# A nanobody against SpoVG, edit by edit

The starting design was a 120-residue nanobody modelled against a SpoVG family protein from Melioribacter roseus. Residues are numbered sequentially along each chain, without an antibody numbering scheme.

Target: MKILRMSKVQSGGKTVAFFDIQTDDGIVIKGFRLVNGANGLFLSAPNEKGKDGKFYETVILPKEMKKELEKKAVDEYNR

Starting nanobody: EVQLVESGGGLVQPGGSLRLSCTTSTSDFDFYGMGWYRQAPGKQRELVASIARYQPPKYADSMKGRFTISRDNARNTVFLEMNNLTTEDTAVYYCNAGEYTAAEGELSYWGQGTQVTVSS

Predicted complex (target, then binder):
């Protein structure tokens, strides 16, 4: 799994970057974000608003994969 | 629900040291960003130090070189080592655990706080 590109955001909102990934088997998944939280940067997976008004992740990563991806994204952001 | 319990506060003389501990109840401890905050009488709560998973610690500028945050994921514990304390460090110190969800955005969980008093 690798970061394809990262677009850093300068608008002053909590989202500091957008990025896309490519899985080891070649699938490209778009719409990942890094969010600047009070205690550091957090991964935000792609999501959409459901009919009930709540947001739901459209890509659900296993917990260990989510940790690995967050580390890679933070490293890329700080490069 | 994350429960946070701070300990290690107390009365210390200027120039002294304290080590604060915060133990959490979550099975997913290494998934949270952790932070220490403080609130002195009549002031707003302020960040002292934070340590997100897999990121270097961050410190408020006024803590330069005197405070060290660390985390022990195996023990579900975050620490704040405070050295060379002054009366300006007198405050209630709070542990914070942070997460991000699609539905709620950023969520924070706070402990009850531990009093640190620096006085001769």
């Amino acid at each position: 799994m690798k970061i394809l590109r990262m677009s850093k955001v300068q608008s002053g909102g909590k989202t500091v970057a957008f990025f896309d990934i490519q899985t080891d088997d070649g699938i490209v998944i778009k719409g990942f974000r890094l969010v600047n939280g009070a205690n550091g940067l957090f991964l935000s997976a792609p999501n959409e608003k459901g009919k009930d008004g709540k947001f739901y992740e459209t890509v659900i990563l296993p917990k260990e994969m989510k940790k690995e991806l967050e580390k890679k994204a933070v490293d890329e952001y700080n490069r | 629900e994350v429960q946070l319990v701070e300990s290690g506060g107390g009365l210390v003389q200027p120039g002294g040291s304290l080590r604060l501990s915060c133990t959490t109840s979550t099975s997913d401890f290494d998934f949270y960003g952790m932070g220490w905050y403080r609130q002195a009488p009549g002031k707003q709560r302020e960040l002292v130090a934070s340590i997100a998973r897999y990121q270097p610690p961050k410190y408020a500028d006024s803590m330069k070189g005197r405070f060290t945050i660390s985390r022990d994921n195996a023990r579900n514990t975050v620490f704040l080592e405070m050295n060379n304390l002054t009366t300006e460090d007198t405050a209630v110190y709070y542990c914070n655990a942070g997460e991000y969800t699609a539905a709620e955005g950023e969520l924070s969980y706070w402990g009850q706080g531990t009093q640190v008093t620096v006085s001769s």

All structures and binding effects here were computed, and none was measured.

The nanobody sat around the target loop carrying N39, hydrogen bonding to that residue through Y37, N96 and the backbone of G33. On one side, CDR1 and CDR2 met a target helix, where the binder's D28, D30 and R53 formed salt bridges with K63, K67 and E70, respectively. On the other, CDR3 lay across the target's strands and reached its K14. Each candidate was built from the working design, the best one up to that point, and compared with it.

## CDR3 and the target's strands

The first candidate carried L107I, and its affinity was estimated to be close to that of the working design. Neither leucine nor isoleucine kept a steady hold on the target from this CDR3 position. Nearby, the binder's A102 lost contact with target F55 and its E106 lost the salt bridge to K14, at no evident cost. The edit was not kept.

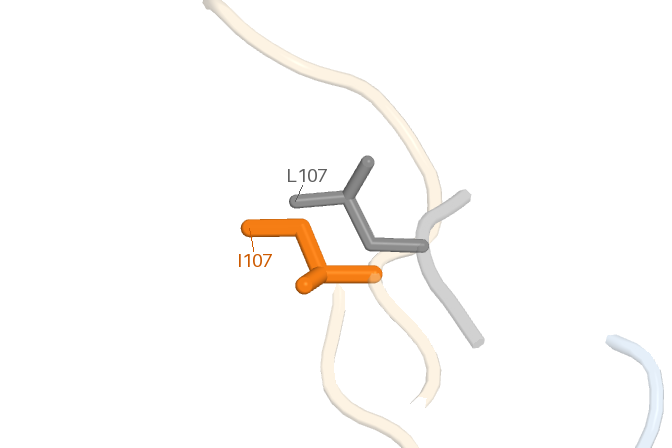
L107I, with no target residue near enough to draw; close-ups show the old side chain in gray, the new one in orange and target residues in blue. Each close-up shows one of several predicted models, with close polar atoms joined by dashes; the description keeps to bonds found in a majority of the models.

In the model, Y100W with A102G rendered the binder no more or less sticky. Y100 had rested on the target's V35, F42 and S44. Tryptophan kept those partners, reached K14 and hydrogen bonded to S44, while glycine at 102 only grazed the N47 and F55 that alanine had leaned on. A gain and a loss may have cancelled, or neither mattered much. The working design stayed as it was.

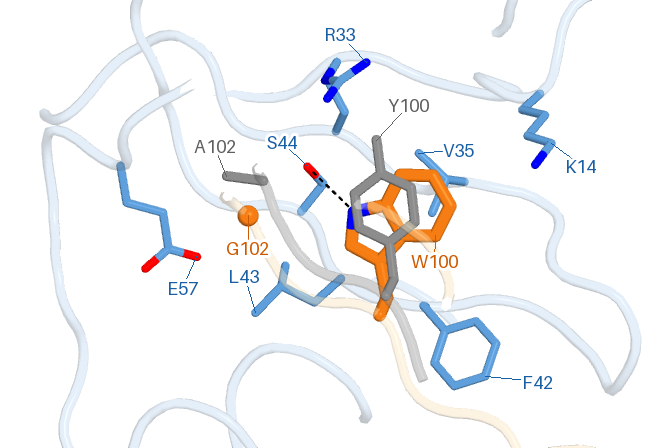
Y100W and A102G, with target residues including K14, V35, F42 and S44.

## CDR2 and CDR3 along the loop, strands and helix

Here was the deal with A52Y plus A102L: the candidate was predicted to bind far worse. In CDR2, A52 had just brushed the target's N39 and G40, while A102 lay against N47 and F55. The model could not place the new binder reliably. A tyrosine ring may have been too much so close to the target's loop, though the paired edits left that uncertain. Both were dropped.

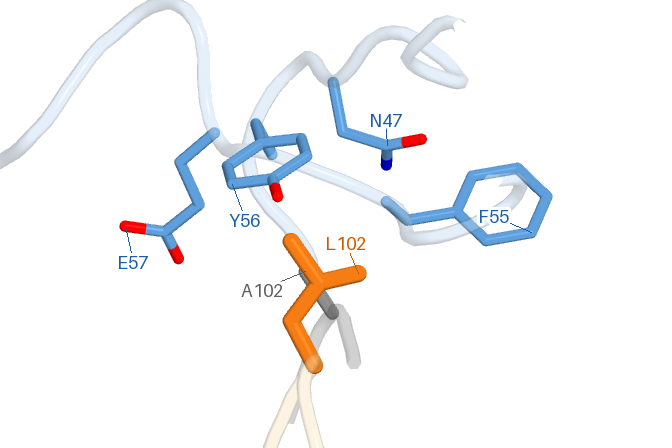
A102L beside the target's N47, F55, Y56 and E57.

Y54F with A102H probably impaired binding, going by the prediction. In CDR2, Y54 had lain along the target helix at K67 and K71. Phenylalanine removed its hydroxyl, while histidine put a polar ring where a methyl group had met target N47 and F55. No dependable pose emerged to show which change mattered, and neither was kept.

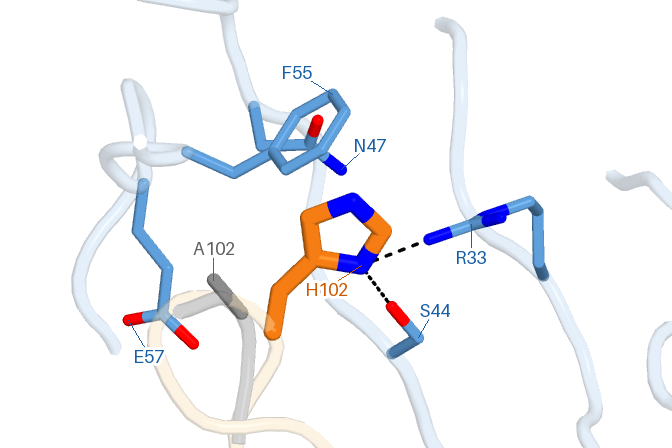
A102H among the target's R33, S44, N47, F55 and E57.

Next came R53I with Q55R, and the computed verdict was destabilizing for binding. R53 had paired with the target's E70, while Q55 had touched L41 and V74 and hydrogen bonded to the L41 backbone. A long, charged arginine may have suited that hydrophobic patch poorly, but with the pose uncertain and both residues changed, this was only a guess. The pair was set aside.

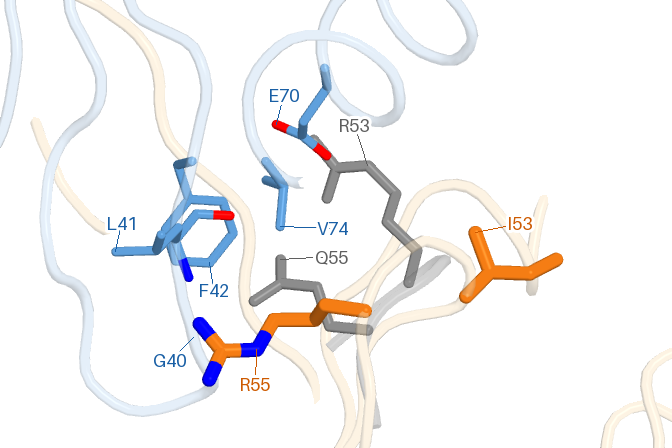
R53I and Q55R near the target's L41, F42, E70 and V74.

## Around the target's N39 and E70

The G33L candidate's affinity was estimated to be far lower than the working design's. This CDR1 glycine had hydrogen bonded to target N39 through its backbone, and with leucine the model found no convincing placement. Glycine allows close approaches and backbone shapes that other residues resist, and either might have been needed here. It stayed.

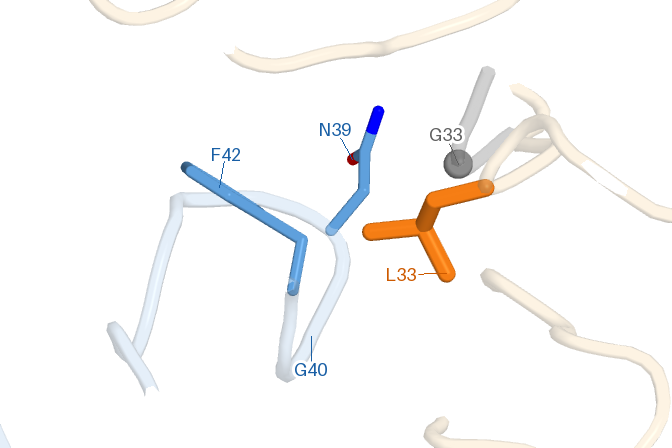
G33L next to the target's N39, G40 and F42.

R53T made the binder stickier in the prediction. The arginine's salt bridge to target E70 disappeared, and threonine made no lasting contact in its place, so the contacts did not explain the gain. Exposed salt bridges often contribute little, because they cost both lost hydration and side-chain freedom, and that may have applied here. This candidate became the working design.

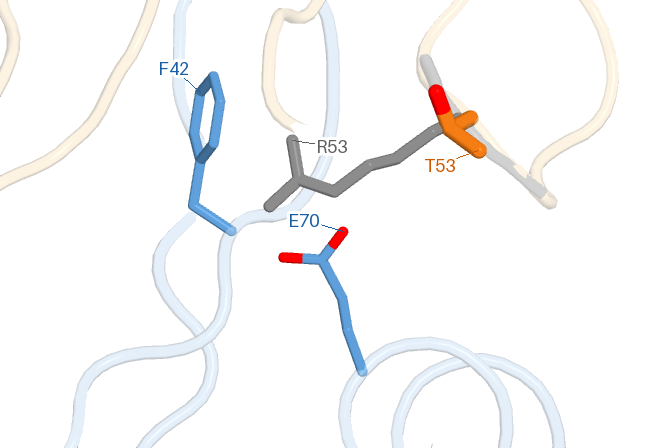
R53T with the target's F42 and E70.

As for A52V, it was expected to bind about the same. Valine settled against the target's N39 and G40, which alanine had only skimmed, and the binder's S50 and K58 gained hydrogen bonds to the backbone of N39 and A38, respectively. However, its D30 lost both packing and salt bridge with target K67. A snugger fit at the loop may have been paid for at the helix. Alanine was retained.

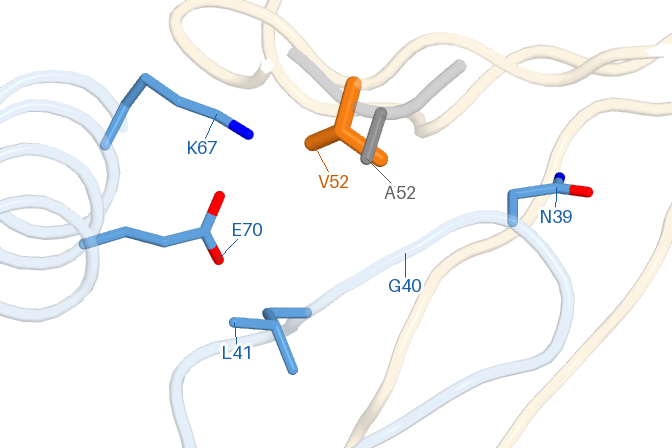
A52V near the target's N39, G40, L41, K67 and E70.

## The helix face and the target's F42

F31S with A102L probably weakened binding, according to the model. In CDR1, F31 had lain on the target's K63, K66 and K67, whose long hydrocarbon stems can cushion an aromatic ring. Serine hardly reached that surface. Leucine at 102 extended its contacts to target Y56 and E57, but the binder's A103 lost a backbone hydrogen bond with F55.

Either loss could have mattered, and both edits were discarded. Since A102L allowed a pose here, A52Y looked the likelier problem in their earlier pairing.

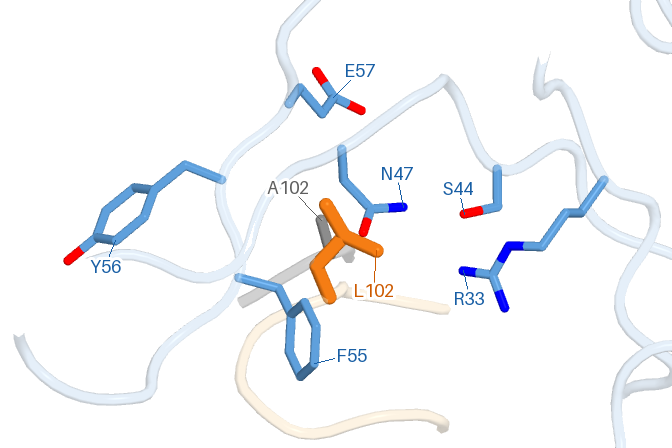
A102L with target residues including N47, F55, Y56 and E57.

For Q55G with G98A, the predicted verdict was stabilizing for binding. Glycine at 55 gave up the glutamine's contacts with target L41 and V74, while the new CDR3 methyl group at 98 pressed on F42, previously only grazed. The binder's T53 now also met F42, and its A52 lay against G40 and formed a backbone-to-backbone hydrogen bond with N39.

Trimming one side chain and filling a small gap may have seated the binder more closely, though neither edit could be credited alone. Both entered the working design.

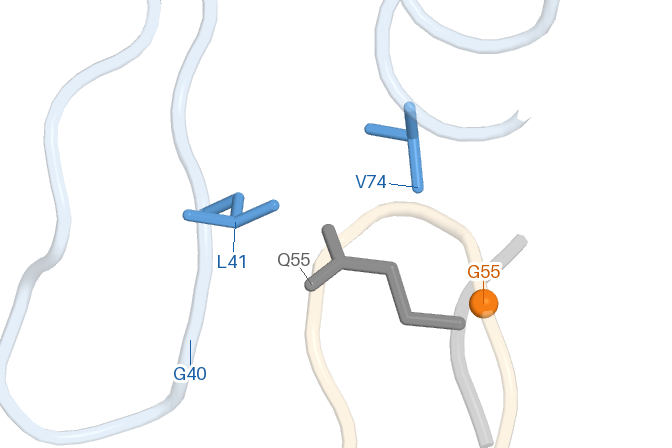
Q55G beside the target's G40, L41 and V74.

## CDR1 at the N39 loop, and its neighbors

With G33D, the estimated affinity fell far below that of the working design. Glycine's backbone had still been bonded to target N39, and the aspartate version could not be positioned with confidence. A charged side chain had now fared like the hydrophobic leucine, suggesting a problem of space or backbone shape more than polarity. The edit was dropped.

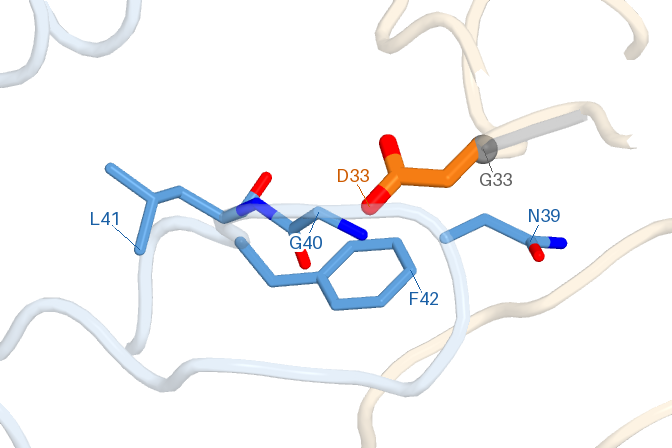
G33D, laid onto the earlier design's pose, with the target's N39, G40, L41 and F42.

G33A together with A103V left the binder far less sticky in the model. Both original residues had used their backbones, G33 bonding to target N39 and A103 to target F55, and the candidate had no reliable pose. Even a methyl group at 33 may have been too much, but the branched valine could also have disturbed CDR3. Neither was carried forward.

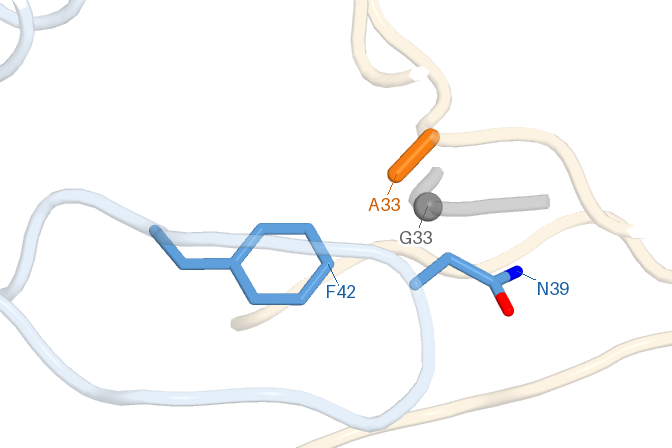
G33A beside the target's N39 and F42.

The story with M34N plus Y54W was that it was predicted to bind far worse. M34 had only a glancing contact with target N39, but this position usually points into a nanobody's core, where asparagine would be a poor substitute. Y54 by now rested on the target's K71, V74 and D75 and hydrogen bonded to D75, an arrangement the larger tryptophan might not reproduce. Without a trustworthy pose, the two explanations could not be separated. The working design was unchanged.

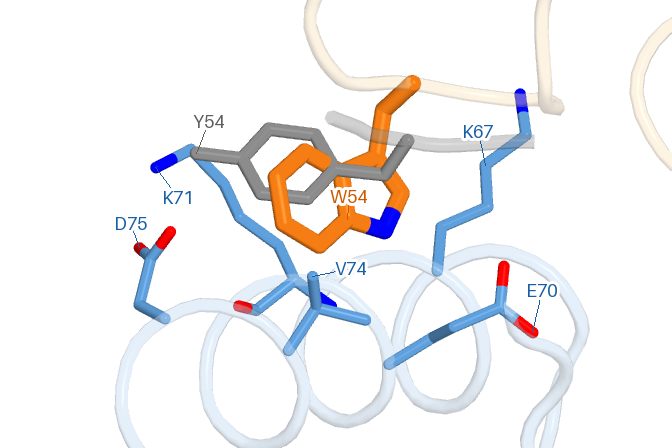
Y54W along the target helix at K67, E70, K71, V74 and D75.

## The flanks of CDR3 and CDR2

E99V probably impaired binding, as computed. Glutamate and valine alike made only slight contact with target F42, so the contacts offered no explanation. The glutamate may have helped shape CDR3 or complemented this lysine-rich target from a distance. It was retained.

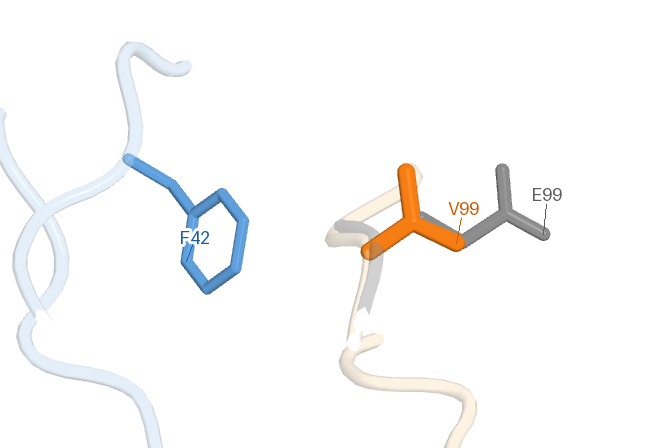
E99V near the target's F42.

On P56S, the model's verdict was stabilizing for binding. Neither residue held a steady contact with the target, so the effect was presumably indirect. Replacing proline frees the backbone, which might have helped CDR2 settle with Y54 against the helix. Serine joined the working design.

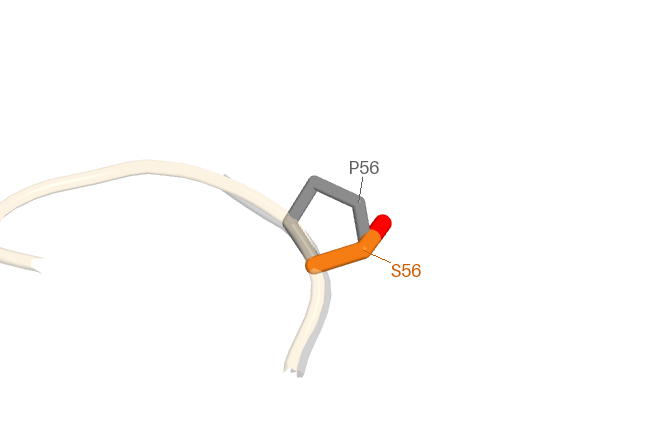
P56S, with no target residue close enough to be drawn.

The affinity of the A103Y plus E106W candidate was estimated to be far lower than the working design's. A103 had bonded backbone to backbone with target F55. E106 had formed a salt bridge with K14, lain against G37 and hydrogen bonded to the A38 backbone. The edits added bulky rings at both CDR3 sites and removed the negative charge, and no credible pose was found. Crowding, lost polar bonds or both could have been responsible. The pair was not kept.

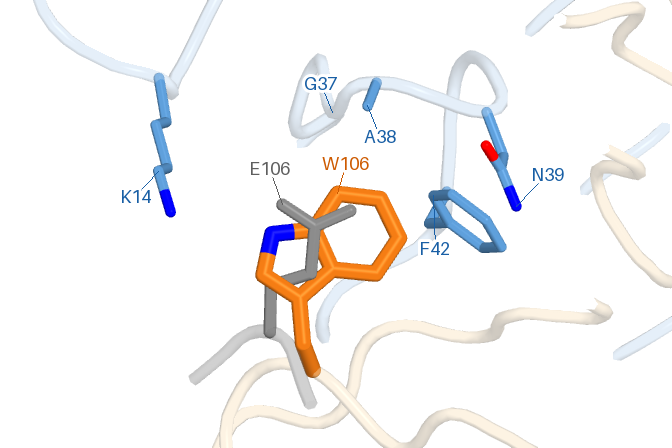
E106W with the target's K14, G37, A38, N39 and F42.

## The whole interface

The best design overall carried R53T, Q55G, P56S and G98A. It was predicted to bind far better than the start, with moderate confidence in the modelled interface.

Final nanobody: EVQLVESGGGLVQPGGSLRLSCTTSTSDFDFYGMGWYRQAPGKQRELVASIATYGSPKYADSMKGRFTISRDNARNTVFLEMNNLTTEDTAVYYCNAAEYTAAEGELSYWGQGTQVTVSS

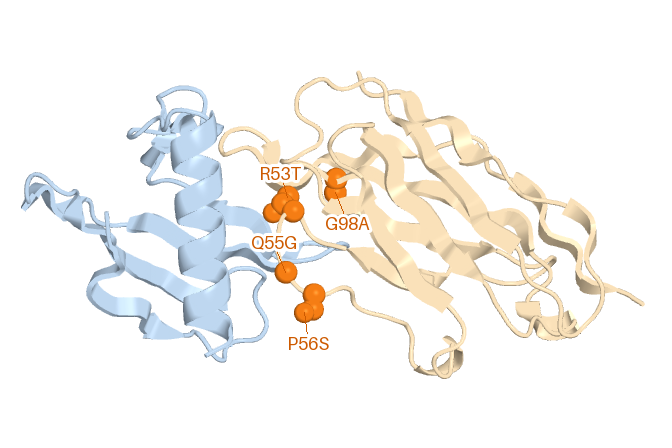
The final complex, with the target in pale blue, the binder in pale orange and side chains that differ from the start as orange spheres.

The predictions favor a close fit around the target's N39, held by hydrogen bonds from the binder's Y37 and N96 and the backbones of G33 and A52. Glycine is preferred at 33, and a small residue at 52, where valine was tolerated. The target's F42 is covered by the binder's T53, A98 and Y100, with tryptophan apparently also acceptable at 100.

Along the target helix, the favored design uses aromatic F31 and Y54 against lysine stems, and acidic D28 and D30 opposite K63 and K67. CDR2 did best with compact residues at 53, 55 and 56, and in the final model T53 also hydrogen bonded to target E70. In CDR3, the predictions support keeping E99, small residues at 102 and 103 beside target F55, and E106 facing K14.

They argue against any side chain at 33 and, less firmly because those edits came in pairs, against large rings at 52, 103 or 106 and replacing F31 or Y54. Extra contacts alone did not reliably improve predicted binding, and the design that fared best mostly had smaller side chains in CDR2.